# Nanobody substitutions against an Htaa domain-containing protein

The target, an Htaa domain-containing protein from Microbacteriaceae (possibly a single domain of it): MVVGRRADTPGSRAHRLRLLDRLAGTERVVTHLDWGIKETLVGYVTGMADGEVATEDGAGAVGRSFRFPLVRRDGDVLSFSGRVVMTGHGGLLNVVIGDPAIEHGTDGWTLTIADPDVPDDRLVFATLEGIEESDAGLTVASAALTEPGADLFFGPYTRGTPLDAPTVVG

The starting binder, a 118-residue nanobody: ELQLVESGGGLVQAGGSLTVSCAASGRLLDFYSTGWSRQAPGKERELVAVINRGGSTRYADTVKGRFTISRDNAKNTLYLQMNSLKPEDTAMYYCAASYGWIFDIDYWGQGTQVTVSG

Structure prediction before any mutation:
Amino acid sequence: MVVGRRADTPGSRAHRLRLLDRLAGTERVVTHLDWGIKETLVGYVTGMADGEVATEDGAGAVGRSFRFPLVRRDGDVLSFSGRVVMTGHGGLLNVVIGDPAIEHGTDGWTLTIADPDVPDDRLVFATLEGIEESDAGLTVASAALTEPGADLFFGPYTRGTPLDAPTVVG
Amino acid sequence: ELQLVESGGGLVQAGGSLTVSCAASGRLLDFYSTGWSRQAPGKERELVAVINRGGSTRYADTVKGRFTISRDNAKNTLYLQMNSLKPEDTAMYYCAASYGWIFDIDYWGQGTQVTVSG
């Protein structure tokens, strides 16, 4: 099994990420992240009497996914903007998934978010497996919570809990 | 058998502060989350503050900005600092612990009374 695979050759996949900005000629497809986060969690929140799922700061909802616009490419780091805020139970449930980024580090590919509890810090939220670059963007075979990611929840999620796989489009 | 024992309740004037604490006979870190709930006369019990194993905290909207939950792992003790107290904060305060979602509380203490006058 190949874990944390990266398709990075000279003039190919790293250039293809930058190439996505060029594909439209005079019409530009805006690169974005489509990510459902975790369908069962979203369903749990929306099923609560006072549950709400809100998008902020440029994030939107598209079908069953949330859409986060790209703000920066920096080597193997794709940074997106916007927040998904899930609330309920009189404010006790308050989960903020903000400014996600896809990053390749020494431990493989990860999805990071703005740390909701530590200003100006990042939280490694999920590990990503099976990343493939193409002309259409990035696809991811699976995503799983990290221990710090699971700690954002006040429920029985743990390291390795499956998440919806994100997709970079455009 | 886990026992949770609250203390530190009392009478305080509106605008005042009070800290309640919860001593546990077993490790608080064995639970996914611990917290404080309260029950005022004639009202349903409500969770007001929670802290998970990793130290993240959340608060009910009715107490946000006024209450602070903390945990001392070495003393195995949970605290609730209550500031800017209001008469509507008058309640029995209970320490709580959960093996699942915080909203499915498995263990409760006996409670400590907080009464806010004025």
């Amino acid at each position: 099994m190949v874990v944390g695979r990266r398709a990075d050759t000279p003039g190919s996949r790293a250039h293809r990420l930058r190439l996505l900005d060029r594909l439209a000629g005079t019409e530009r497809v805006v690169t974005h992240l489509d990510w459902g986060i975790k369908e069962t969690l979203v369903g749990y929140v929306t099923g609560m009497a006072d549950g709400e799922v809100a998008t902020e700061d440029g994030a939107g909802a598209v079908g069953r996914s949330f859409r986060f616009p790209l703000v920066r490419r920096d080597g193997d780091v794709l940074s997106f903007s916007g927040r998904v805020v899930m609330t309920g139970h009189g404010g006790l449930l308050n989960v903020v998934i903000g400014d996600p980024a896809i990053e390749h580090g020494t431990d493989g590919w990860t999805l990071t978010i703005a740390d909701p509890d530590v200003p100006d810090d990042r939280l490694v939220f999920a590990t990503l497996e099976g990343i493939e670059e193409s002309d259409a963007g990035l696809t991811v075979a699976s995503a799983a919570l990290t221990e710090p990611g699971a700690d954002l929840f006040f429920g029985p999620y743990t390291r390795g809990t499956p998440l919806d796989a994100p997709t970079v489009v455009g | 058998e886990l026992q949770l024992v609250e203390s530190g309740g009392g009478l305080v004037q509106a605008g005042g502060s009070l800290t309640v604490s919860c001593a546990a006979s077993g490790r608080l870190l064995d639970f996914y989350s611990t917290g404080w709930s309260r029950q005022a006369p004639g009202k349903e019990r409500e969770l007001v503050a929670v802290i998970n194993r990793g130290g993240s905290t959340r608060y009910a909207d009715t107490v946000k900005g006024r209450f602070t939950i903390s945990r001392d792992n070495a003393k195995n003790t949970l605290y609730l600092q209550m500031n800017s107290l209001k008469p509507e904060d008058t309640a029995m305060y209970y320490c709580a612990a959960s093996y699942g979602w915080i909203f499915d509380i498995d263990y409760w203490g006996q409670g400590t009374q907080v009464t806010v006058s004025g």

The site is mostly loops. It includes the target's His89 to Asn94 and Asp151 to Thr158, along with Leu41, Tyr44, Pro116 and Asp117. At the start, the binder's CDR2 and CDR3 loops both meet target Phe154, while its framework reaches target Gly90 and Leu92. Numbering is sequential along each chain and follows no antibody scheme.

All structures and binding outcomes here are computed, and none is measured. Each round alters the best design so far, called the reference, and is compared with it.

## Round 1

How does changing tryptophan 101 to serine and phenylalanine 103 to alanine affect this binder's binding strength?

Predicted binding strength decreases. Binder Trp101 lies against target Leu41 and the stretch from Phe154 to Tyr157, while binder Phe103 covers target His89, Leu92 and Leu93. The variant cannot be placed reliably, perhaps because small side chains leave these surfaces uncovered. The starting design remains the reference.

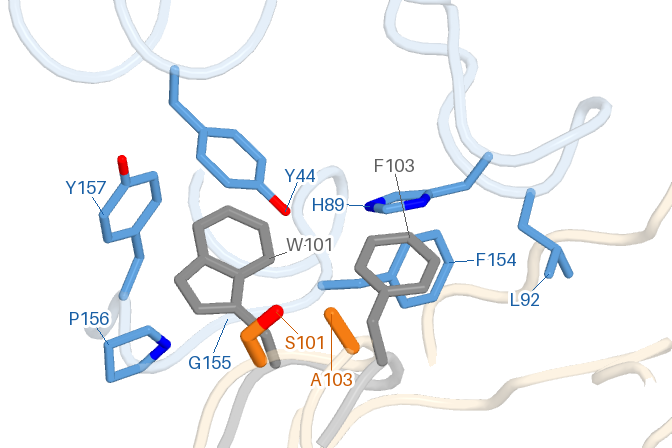
Binder tryptophan 101 to serine and phenylalanine 103 to alanine near target His89, Leu92 and Phe154, with old side chains gray, new ones orange and target residues blue. In every panel, a dashed line is a polar contact in that particular model; the description keeps to bonds found in a majority of the models.

## Round 2

Would glycine 54 to glutamate, with arginine 58 to tyrosine, strengthen the binder's grip?

No, the predicted grip weakens greatly, and neither is kept. Binder Arg58 forms a salt bridge with target Asp117, which neutral tyrosine cannot make. Binder Gly54 grazes target Asp151, so glutamate could add repulsion. Either might matter, but the variant has no dependable modelled position.

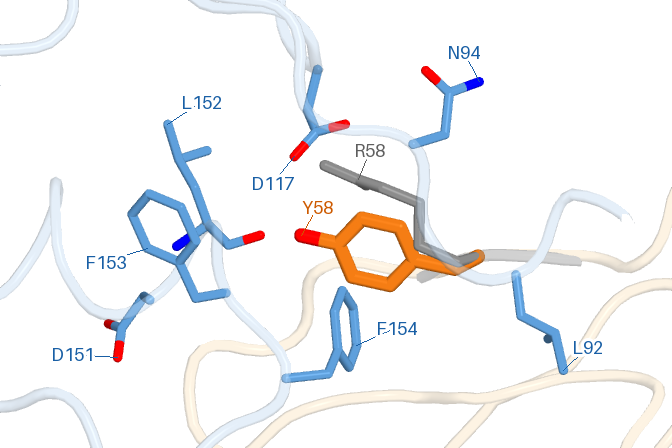
Binder arginine 58 to tyrosine, laid onto the earlier design's pose, near target Asp117, Asp151 and Phe154.

## Round 3

Would changing the binder's tryptophan 101 to phenylalanine and phenylalanine 103 to threonine mature its affinity?

No, it erodes predicted affinity, and the reference stands. Position 101 keeps a smaller aromatic ring, whereas position 103 loses the ring that meets target His89, Leu92 and Leu93. Reduced hydrophobic burial is a plausible cause, though the complex is uncertain and the two effects cannot be separated.

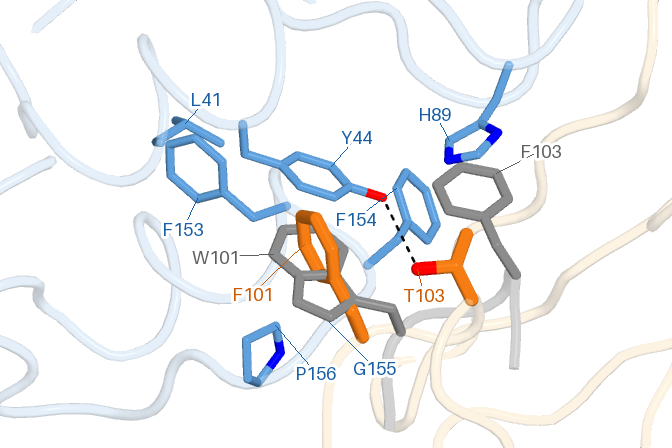
Binder tryptophan 101 to phenylalanine and phenylalanine 103 to threonine near target Leu41, His89 and Phe154.

## Round 4

What happens to binding strength when the binder takes valine 50 to aspartate, glycine 54 to phenylalanine and phenylalanine 103 to tyrosine?

Computed binding strength falls sharply, and all three are dropped. Binder Val50 rests against target Leu92 and Phe154, where burying a charge would probably be costly. The other substitutions add bulk near target Asp151 and a hydroxyl near target His89, Leu92 and Leu93. With no trustworthy structure, none can be singled out.

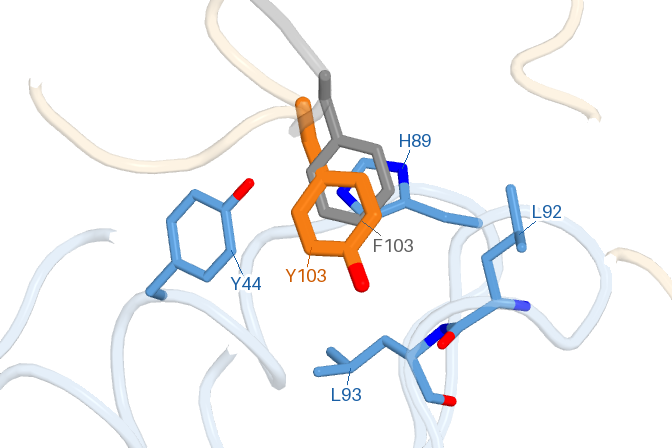
Binder phenylalanine 103 to tyrosine near target Tyr44, His89, Leu92 and Leu93.

## Round 5

Would arginine 58 to tyrosine alone tighten the binder's hold?

No, the modelled hold is far weaker, and Arg58 stays. No clear binding arrangement emerges, plausibly because the salt bridge to target Asp117 is impossible. This substitution is therefore enough to produce a large loss like that of round 2.

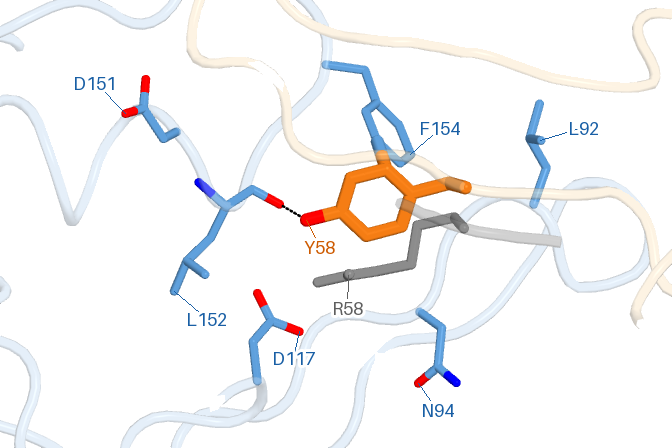
Binder arginine 58 to tyrosine near target Asn94, Asp117 and Phe154.

## Round 6

Would arginine 58 to tyrosine plus tyrosine 59 to tryptophan be an affinity-maturing change for the binder?

No, expected affinity erodes severely, leaving the reference unchanged. Binder Tyr59 only brushes target Gly91 and Leu92. A larger ring there apparently cannot make up for the missing arginine, and the variant's placement is again unresolved.

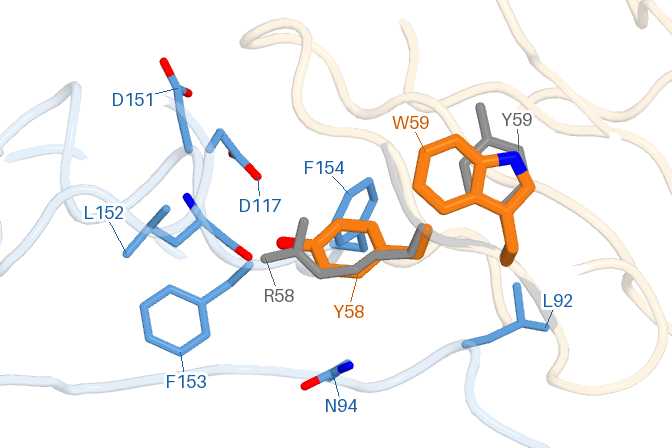
Binder arginine 58 to tyrosine and tyrosine 59 to tryptophan, laid onto the earlier design's pose, near target Leu92, Asp117 and Phe154.

## Round 7

What is the impact on binding of changing the binder's glycine 100 to aspartate and isoleucine 102 to tryptophan?

Predicted binding strength increases, and this variant becomes the reference. Binder Ile102 touches target Phe154 and shares a backbone hydrogen bond with it. Trp102 spreads across target Tyr44, His89, Leu92, Leu93 and Phe154, and hydrogen-bonds to the backbone of target Phe153. Its broad ring seems well suited to this largely nonpolar patch.

Binder Asp100 settles against target Gly155 and Pro156, which glycine only skims, while binder Trp101 leaves those residues and target Tyr157. Binder Arg53 also gains a salt bridge with target Asp151. The credit belongs to the pair of substitutions.

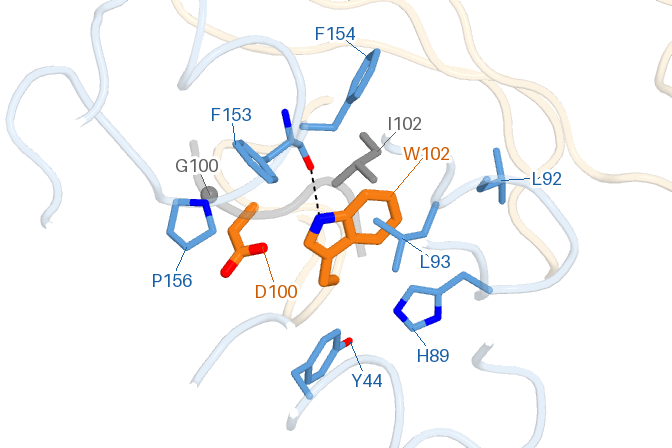
Binder isoleucine 102 to tryptophan and glycine 100 to aspartate, with the old binder laid onto the new pose, near target Tyr44, Phe154 and Pro156.

## Round 8

Would serine 33 to threonine, arginine 58 to asparagine and tryptophan 102 to phenylalanine strengthen the binder's grip?

No, the computed grip is much weaker, and the set is discarded. In the reference, Arg58 pairs with target Asp117, lies along target Leu92 and Phe154, and hydrogen-bonds to the backbone of target Asn94. Short, neutral asparagine is unlikely to do all this. Phenylalanine at 102 lacks tryptophan's hydrogen-bond donor, and threonine at 33 adds a methyl near target Phe154. The complex is too uncertain to divide the blame.

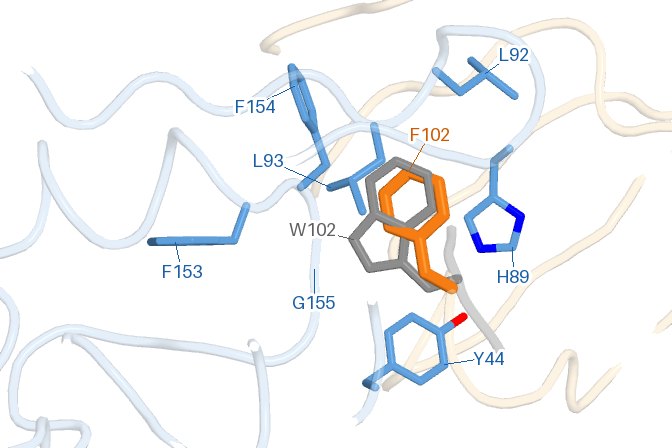
Binder tryptophan 102 to phenylalanine near target Tyr44, Leu93 and Phe153.

## Round 9

Would arginine 58 to valine mature the binder's affinity?

No, predicted affinity drops steeply, so the reference keeps arginine. Valine is hydrophobic but offers neither a charge for target Asp117 nor a side-chain donor for target Asn94. The variant finds no convincing position, suggesting that a small nonpolar group is insufficient here.

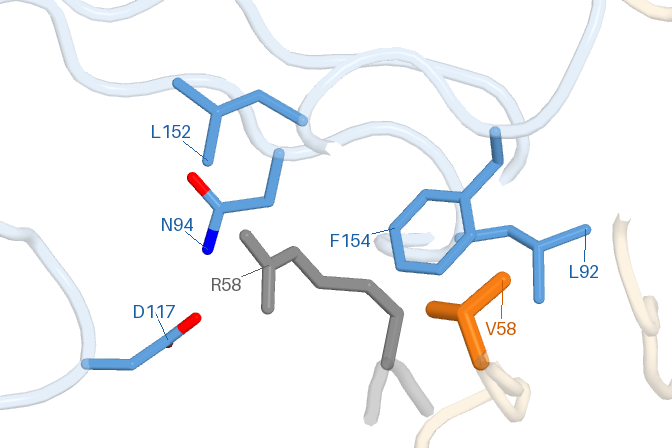
Binder arginine 58 to valine near target Leu92, Asn94 and Asp117.

## Round 10

How does binding respond to changing the binder's serine 33 to phenylalanine, tryptophan 101 to phenylalanine and aspartate 104 to glutamate?

Modelled binding strength increases, and all three enter the reference. Binder Phe33 presses against target Phe154, which serine scarcely reaches. Position 101 gives up its contact and backbone hydrogen bond with that residue, and position 104 has no lasting contact before or after.

Elsewhere, binder Tyr32 gains target Gly155 and Thr158, and binder Trp102 trades target His89 for Leu41. The new aromatic contact at 33 may help, but this round does not isolate it.

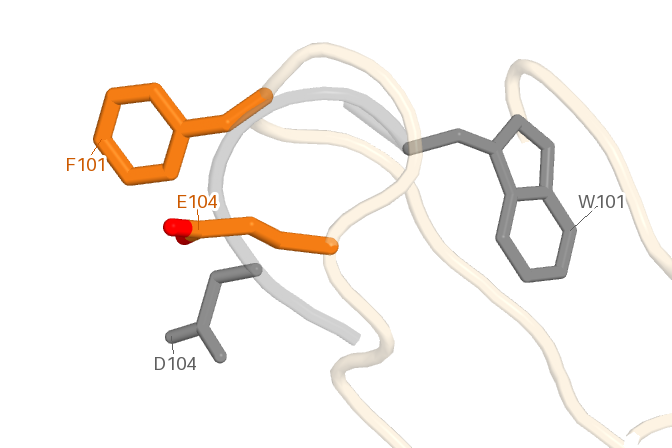
Binder tryptophan 101 to phenylalanine and aspartate 104 to glutamate, with the old binder laid onto the new pose and no target residue close enough to draw.

## Round 11

Would serine 98 to glycine strengthen how the binder grips the target?

Yes, it strengthens predicted binding and is carried forward. Neither residue steadily touches the target, so direct contacts do not explain the gain. Binder Trp102 gains packing against target Leu93 and Phe153 while losing hydrogen bonds to the backbones of target Phe153 and Gly155. Glycine's flexibility may let CDR3 seat the ring differently.

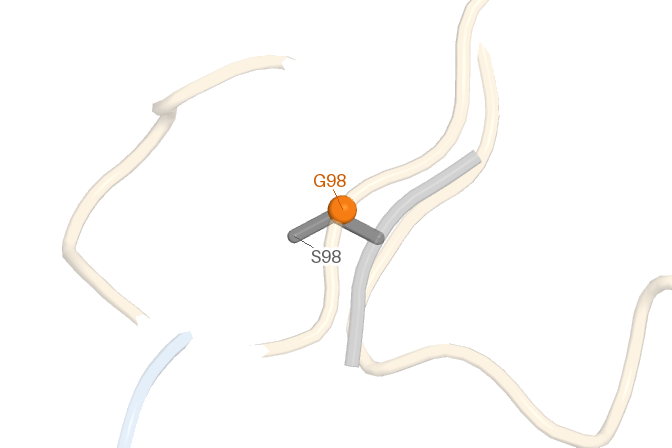
Binder serine 98 to glycine, with no target residue near enough to draw.

## Round 12

Would the binder's tryptophan 102 to phenylalanine, on its own, count as affinity maturation?

No, it erodes computed affinity, and tryptophan stays. Phenylalanine retains contact with target Leu41, Tyr44, Phe153, Pro156 and Tyr157 but misses Leu93. The larger ring system probably spans this hydrophobic patch more fully.

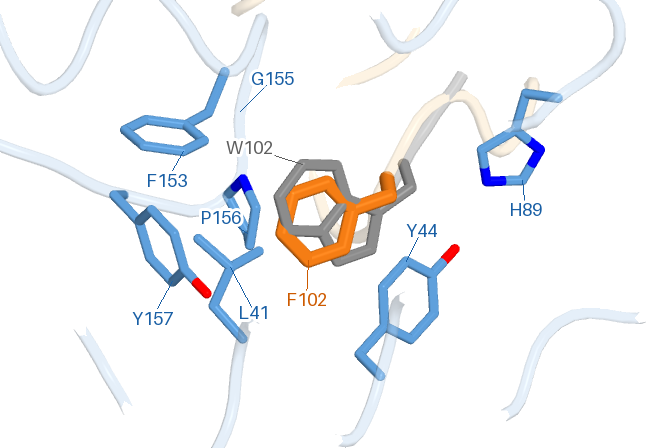
Binder tryptophan 102 to phenylalanine near target Leu41, Tyr44, Phe153 and Tyr157.

## Round 13

What do tyrosine 32 to aspartate, arginine 53 to histidine and tyrosine 59 to leucine do to this binder's binding strength?

Expected binding strength decreases, and the reference holds. Binder Asp32 keeps target Gly155 but loses Pro156. Binder His53 merely grazes target Asp151, where arginine forms a salt bridge, and position 59 stays peripheral. New contacts from binder Asn52 and Gly54 to target Asp151 apparently fail to offset these losses and reduced contact by binder Trp102 and Phe103.

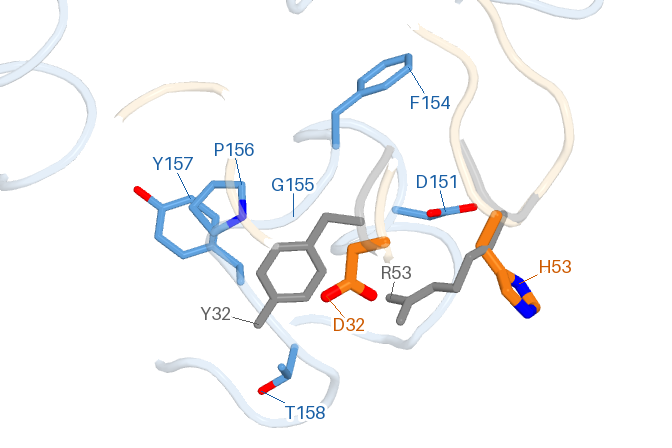
Binder tyrosine 32 to aspartate and arginine 53 to histidine near target Asp151, Gly155 and Pro156.

## Round 14

Would phenylalanine 33 to threonine, with tryptophan 102 to phenylalanine, tighten the binder's grip?

No, the predicted grip weakens greatly, and neither is adopted. Binder Thr33 only skims target Phe154 and Gly155. Binder Phe102 shifts to target His89, Leu92 and Phe154, and binder Tyr32 loses target Gly155 and Pro156. The loss exceeds that of round 12, suggesting that the ring at 33 matters, at least when 102 is phenylalanine.

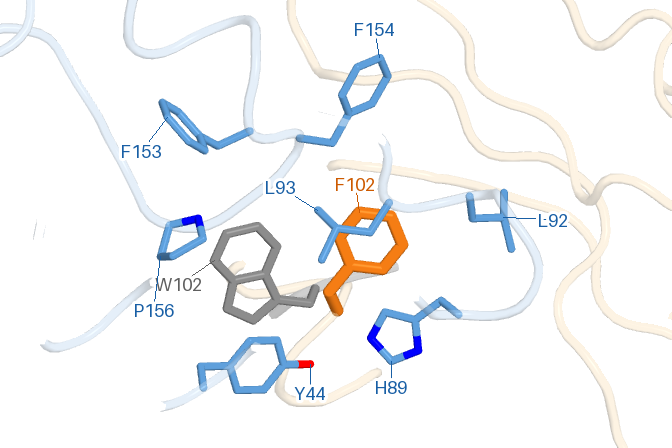
Binder tryptophan 102 to phenylalanine near target His89, Leu92 and Phe154.

## Round 15

Would phenylalanine 33 to threonine, asparagine 52 to aspartate and glycine 54 to valine mature the binder's affinity?

No, modelled affinity erodes sharply, and the reference is retained. Binder Phe33 and Asn52 both touch target Phe154, and Asn52 hydrogen-bonds to the backbone of target Asp151. The substitutions remove a ring and put negative charge and bulk near that aspartate. Any of these could hurt, and no reliable structure distinguishes them.

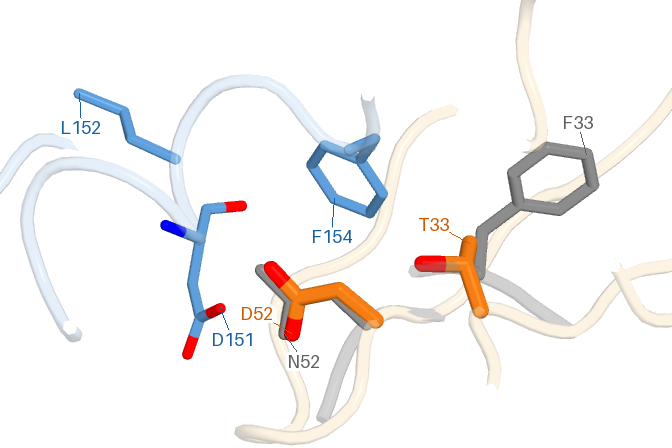
Binder asparagine 52 to aspartate and phenylalanine 33 to threonine, laid onto the earlier design's pose, near target Asp151, Leu152 and Phe154.

## What this target wants

The best design comes from round 11 and is predicted to bind far better than the start, with a confidently modelled interface. It carries serine 33 to phenylalanine, serine 98 to glycine, glycine 100 to aspartate, tryptophan 101 to phenylalanine, isoleucine 102 to tryptophan and aspartate 104 to glutamate.

Its sequence: ELQLVESGGGLVQAGGSLTVSCAASGRLLDFYFTGWSRQAPGKERELVAVINRGGSTRYADTVKGRFTISRDNAKNTLYLQMNSLKPEDTAMYYCAAGYDFWFEIDYWGQGTQVTVSG

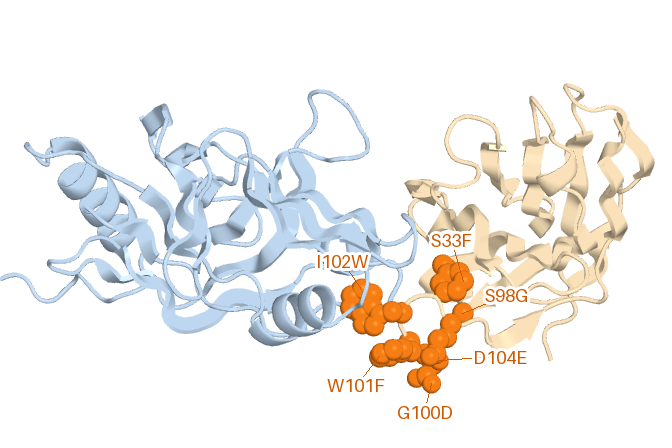
The whole final complex, with the target pale blue, the binder pale orange and side chains that differ from the start as orange spheres.

The predictions favor an aromatic core. Binder Trp102 spans target Leu41, Tyr44, Leu93, Phe153, Pro156 and Tyr157, and binder Phe101 now meets target Tyr44. Binder Phe33, Val50, Asn52 and Phe103 surround target Phe154. Glycine at binder position 98 appears to help indirectly.

Around that core, they favor positive charge facing the target's aspartates. The clearest case is binder Arg58 with target Asp117, while binder Arg53 with target Asp151 is never tested alone.

They argue most directly against replacing binder Arg58 or shrinking Trp102. Evidence from combined substitutions also discourages removing the binder's rings at 32, 33 or 103, placing acids at 50 or 52, and enlarging Gly54.